# Sequence Variation in a Two-Helix Interface against a DUF86 Domain-Containing Protein

The target was a DUF86 domain-containing protein, possibly one domain of a longer chain, and the binder was a minibinder of 79 residues. Every structure and every effect on binding described here was computed, and none was measured.

Target sequence: MKKEIISKLEQLSEYMKILREYQQHPIEEIRDNKTLKAAVERYMQVSLECILDVGEIIISKEGLGKPESYREVIQILGENNIIPKEFAEKFAPAAGFRNILVHAYSKIDVDELYNNLQTRLDDFEEFAKHIAKHLK

Starting binder sequence: DRDQRELIESYRLDLQAAIKNYYENAGPNAPALFSDVEDTFKLLRIPANMFAPGSPKIQGQLRASEAGYLRVKALYEGR

In the predicted complex, two binder helices lay against two helical stretches of the target, one near each end of its chain. The target surface was rich in lysine, with acidic residues and small apolar patches between. On the binder's first helix, D3 and D14 formed salt bridges with target lysines (K129 and K133 for D3, K136 for D14), L7 lay against K129, A132 and K133, and Y11 hydrogen-bonded to the backbone of A132 and K136. On the second helix, D39 paired with target K3 and R45 with target E10. L43, I46, M50 and F51 supplied most of the apolar contact there. Each variant below was compared with the parent, meaning the best design so far. The starting design was the first parent.

## 1. F51Q

With the swap F51Q, the hold of the binder on the target was predicted to loosen greatly, and the parent was kept. F51, on the second helix, had rested against target E125 and K129. With Q51 the model found no dependable placement for the binder. A likely reason is that a polar amide could not replace the apolar surface of the aromatic ring.

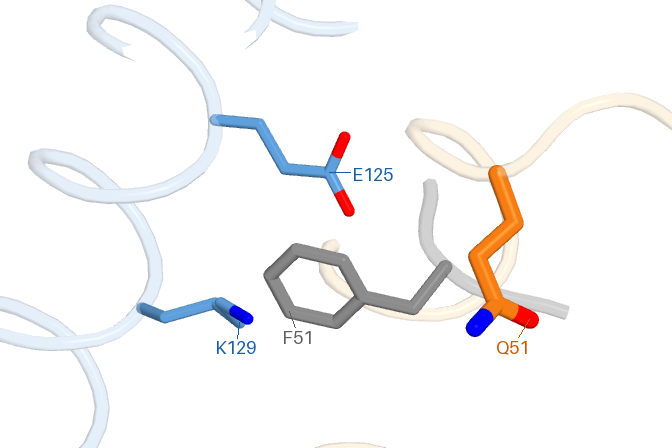
Close-up of F51Q, with the old side chain in gray, the new one in orange and target residues E125 and K129 in blue. Throughout, dashed lines are the polar contacts of just the one model drawn; the text goes by what most predictions agree on, which may be fewer bonds.

## 2. Q4R

The swap Q4R was expected to raise affinity for the target by a large margin, and the variant became the new parent. Q4, on the first helix, had made only marginal contact with target K129. R4 lay against K129 and formed salt bridges with target E125 and E126, while binder M50 gained contact with M16. The new pairing of opposite charges probably accounts for much of the gain.

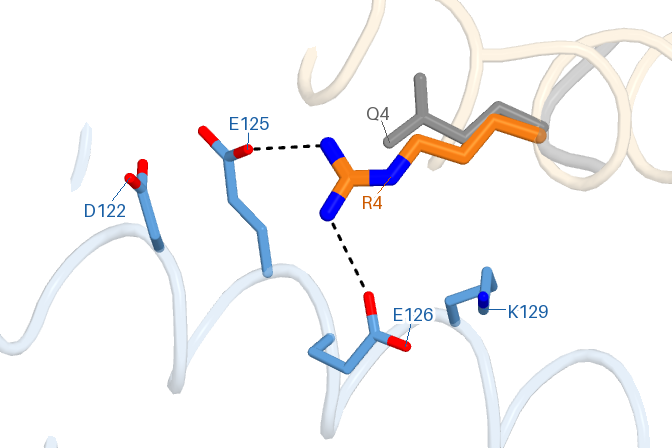
Close-up of Q4R with target residues D122, E125, E126 and K129.

## 3. N29K

The swap N29K gave what was likely a far poorer binder than the parent, so it was dropped. N29 sat in a loop and had no lasting contact with the target. The variant yielded no reliable predicted pose, and since the parent residue touched nothing, the contacts do not explain the loss.

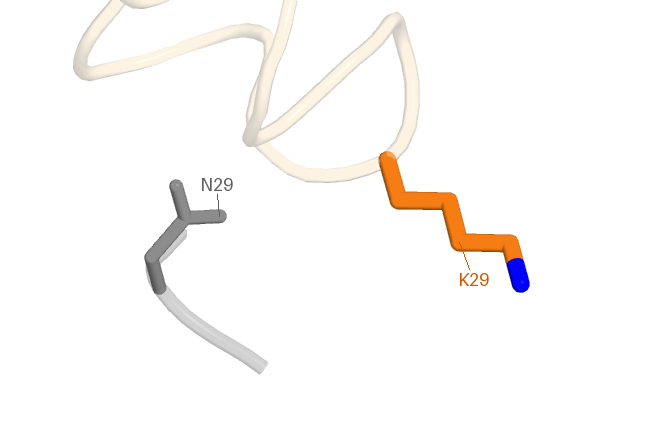
Close-up of N29K, the variant laid onto the earlier design's pose, with no target residue close enough to be drawn.

## 4. R4F

With the swap R4F, the hold of the binder on the target was predicted to loosen greatly, and the parent stayed in place. R4 had bridged to target E125 and E126 and lain against K129. F4 kept only a faint contact with K129, and binder M50 lost its contact with M16. An uncharged ring cannot pair with the two glutamates, which probably explains much of the drop.

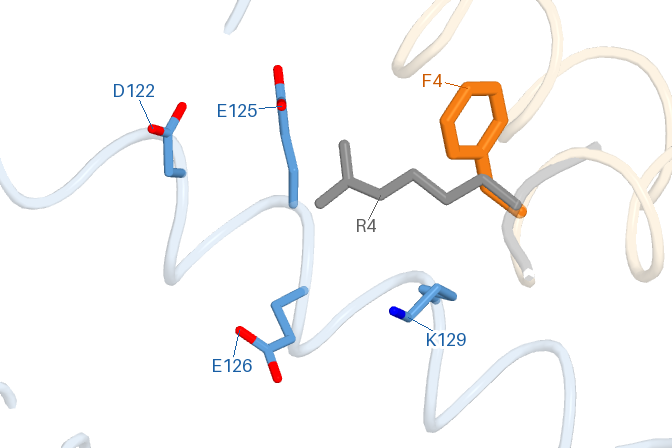
Close-up of R4F with target residues D122, E125, E126 and K129.

## 5. L44Y

The swap L44Y was expected to leave affinity for the target about intact, and the parent was retained. Neither L44, on the second helix, nor Y44 held any steady contact with the target. The flat result probably reflects a side chain that lay outside the interface.

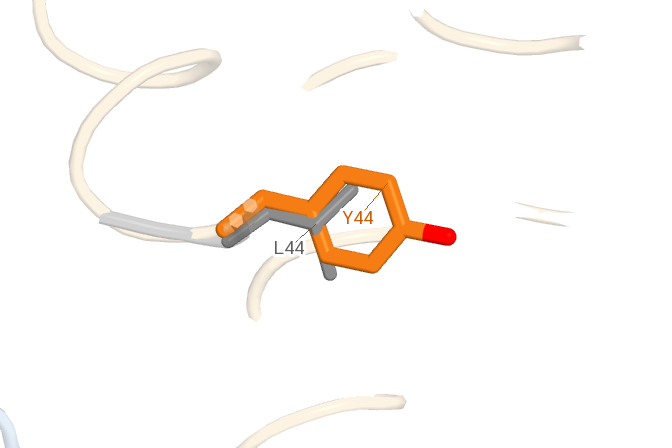
Close-up of L44Y, with no target residue close enough to be drawn.

## 6. R45K

The swap R45K gave what was likely a far poorer binder than the parent, and it was not carried forward. R45, on the second helix, had formed a salt bridge with target E10. The variant gave no trustworthy pose in which to look for a replacement contact. Lysine keeps the positive charge, so charge alone does not explain the size of the loss.

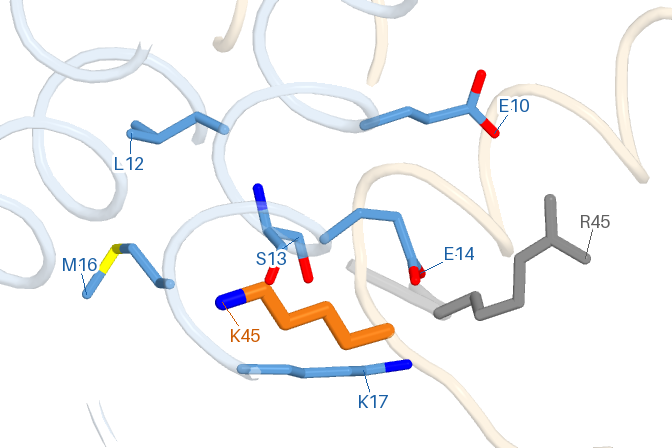
Close-up of R45K, the variant laid onto the earlier design's pose, with target residues E10, L12, S13, E14, M16 and K17.

## 7. F51K

With the swap F51K, the hold of the binder on the target was predicted to loosen greatly, and the parent was kept. F51 had again been resting on target E125 and K129, and with K51 the predicted pose could not be relied on. As with glutamine at this position, the likely cost was the apolar ring. Lysine's charge did not make up for it, even with E125 nearby.

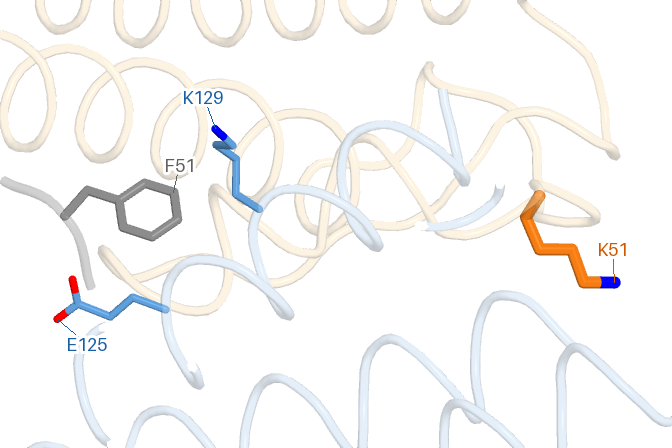
Close-up of F51K, the variant laid onto the earlier design's pose, with target residues E125 and K129.

## 8. R4Y

The swap R4Y was expected to lower affinity for the target by a large margin, so the parent remained. The salt bridges from R4 to target E125 and E126 vanished, as did its contact with K129, and Y4 found no steady partner. Binder S10 also lost packing against K136, and M50 lost M16. Tyrosine is normally uncharged, so it probably could not stand in for arginine beside the glutamates.

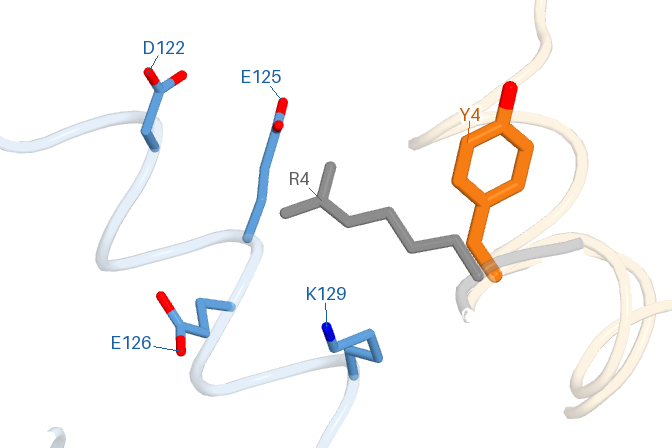
Close-up of R4Y with target residues D122, E125, E126 and K129.

## 9. P47L

The swap P47L gave what was likely a better binder than the parent, and the variant became the new parent, now carrying Q4R and P47L. P47, on the second helix, had made no steady contact, whereas L47 lay against target A132. Some contacts went the other way: L7 lost A132, S10 lost packing on K136, and K42 lost E10. The new apolar contact between L47 and A132 may have outweighed these.

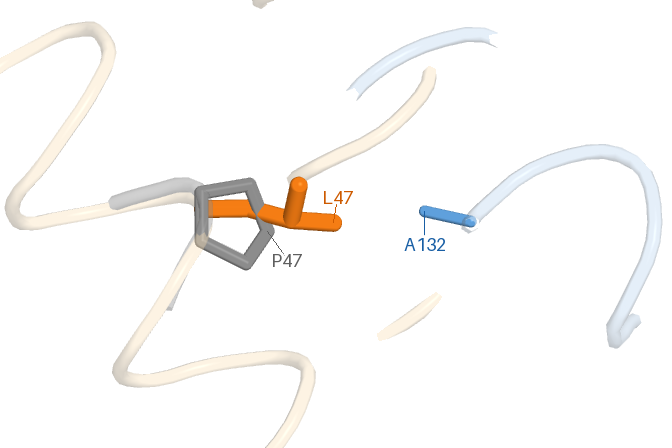
Close-up of P47L with target residue A132.

## 10. R4M

With the swap R4M, the hold of the binder on the target was predicted to loosen, and the parent was kept. R4 had held salt bridges with target E125 and E126. M4 lay against K129 instead, while binder D3 and L7 lost their packing on that same lysine. K42 regained contact with E10. The lost charge pairing is the likeliest cause, since methionine is apolar.

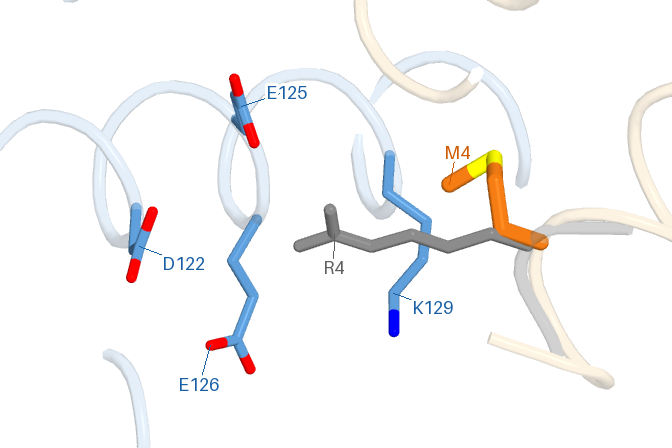
Close-up of R4M with target residues D122, E125, E126 and K129.

## 11. Y23R

The swap Y23R was expected to raise affinity for the target, and the variant became the new parent, carrying Q4R, P47L and Y23R. Neither Y23, on the first helix, nor R23 made steady contact with the target. The predicted gain therefore has no explanation in the contacts.

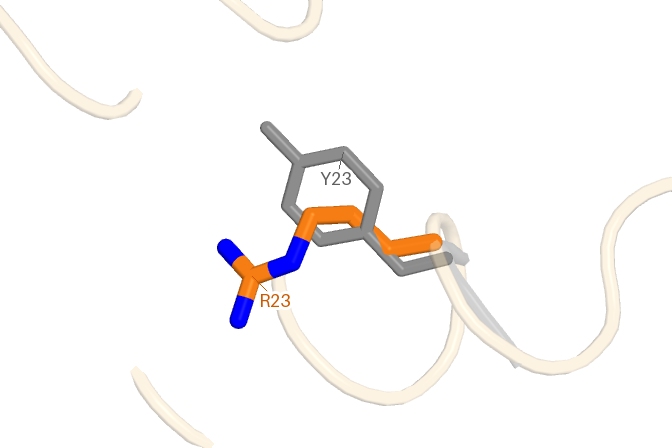
Close-up of Y23R, with no target residue close enough to be drawn.

## 12. L44Y

The swap L44Y, made this time on the newer parent, gave a binder likely on par with it, and the parent stayed. Position 44 again had no steady contact before or after. Binder D1 did come close to target E126, a pairing of like charges, but with no clear predicted penalty.

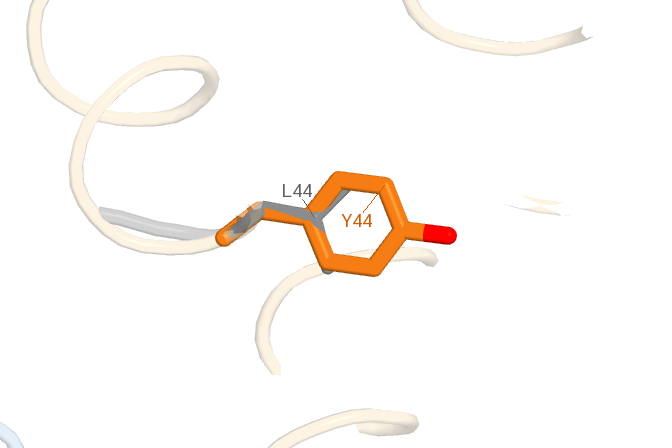
Close-up of L44Y on the newer parent, with no target residue close enough to be drawn.

## 13. M50F

With the swap M50F, the hold of the binder on the target was predicted to loosen, and the parent was kept. M50, on the second helix, had packed against target S13, M16, E125 and A128. F50 kept all four and added L12, so the count of neighbors does not explain the loss. Binder R4 also came near target K129, and this closeness of like charges may have contributed.

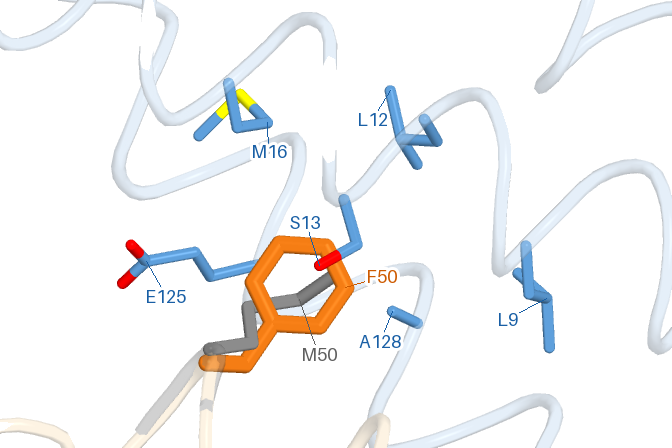
Close-up of M50F with target residues L9, L12, S13, M16, E125 and A128.

## 14. R45W

The swap R45W was expected to leave affinity for the target about intact, and the parent was retained. The salt bridge from R45 to target E10 disappeared, and W45 made no steady contact in its place. That bridge was probably not essential in this parent, which leaves the steep loss with lysine, seen in an earlier parent, unexplained.

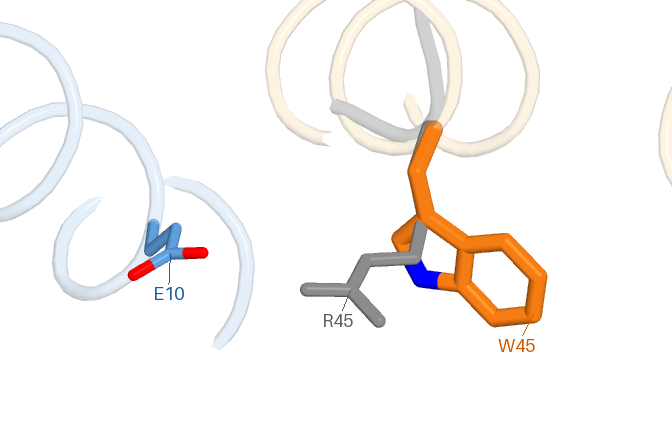
Close-up of R45W with target residue E10.

## 15. L7D

The swap L7D gave what was likely a far poorer binder than the parent, so it was dropped. L7, on the first helix, had packed against target K129 and K133, and D7 barely reached either. Binder D3 lost its packing on K129 and its salt bridges with K129 and K133. New contacts appeared elsewhere, from Y11 to the backbone of K133, L43 to A132 and M50 to L12. The loss of leucine's apolar surface probably mattered more than these gains.

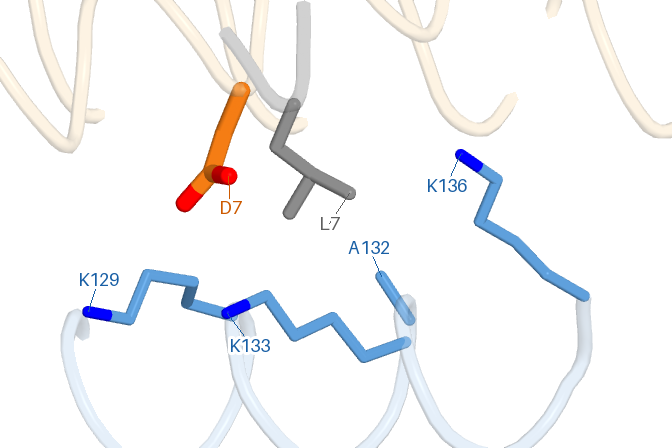
Close-up of L7D with target residues K129, A132, K133 and K136.

## 16. S35D

With the swap S35D, the hold of the binder on the target was predicted to be about unchanged, and the parent was kept. S35, on the second helix, had hydrogen-bonded to target K3, and D35 replaced this with a salt bridge and packing on the same lysine. Binder E38 and D39 already paired with K3, so a further acid there may have added little.

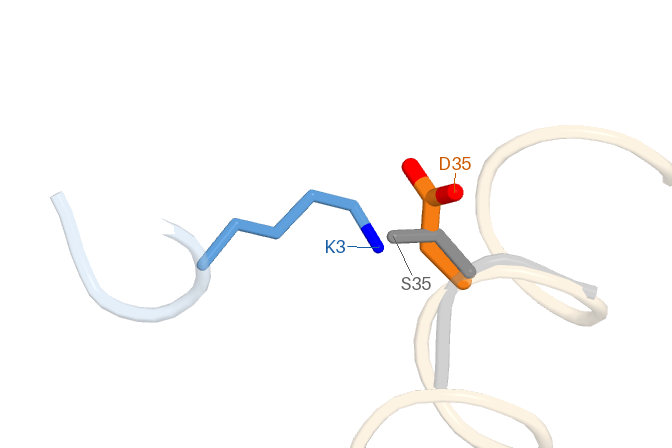
Close-up of S35D with target residue K3.

## The final design

The best design overall was the parent carrying Q4R, P47L and Y23R. It was predicted to bind far better than the starting design, with a confidently modelled interface.

Final binder sequence: DRDRRELIESYRLDLQAAIKNYRENAGPNAPALFSDVEDTFKLLRILANMFAPGSPKIQGQLRASEAGYLRVKALYEGR

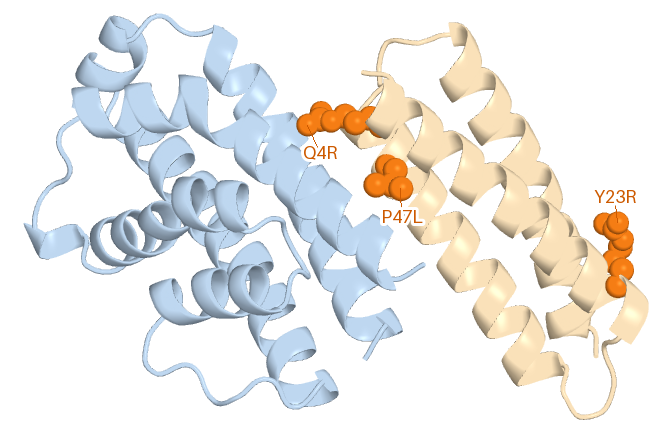
The whole final complex, with the target in pale blue, the binder in pale orange and the side chains that differ from the start as orange spheres.

## What this target wants from a binder

The predictions favored arginine at binder position 4, where it could pair with target E125 and E126. Glutamine, phenylalanine, tyrosine and methionine all ranked lower there, and none carries a positive charge.

Apolar side chains were favored where the helices met the target. Phenylalanine at 51 far outranked glutamine and lysine, and leucine at 7 far outranked aspartate. Leucine at 47, which touched A132, was preferred to proline. Methionine at 50 was preferred to phenylalanine, so extra bulk was not a reliable gain.

Acids suited the target's lysines. D3, D14, E38 and D39 all formed such pairs in the final model, although none of them was varied directly. At position 35, serine and aspartate ranked about equally beside K3.

Some positions carry weaker lessons. Position 44 accepted leucine or tyrosine. Position 45 accepted arginine or tryptophan, while lysine fared badly in an earlier parent. Arginine at 23 was favored and lysine at 29 disfavored, both without an explanation in the contacts. For this surface, the predictions advise against removing the positive charge at position 4 or placing polar or charged side chains at positions 7 and 51.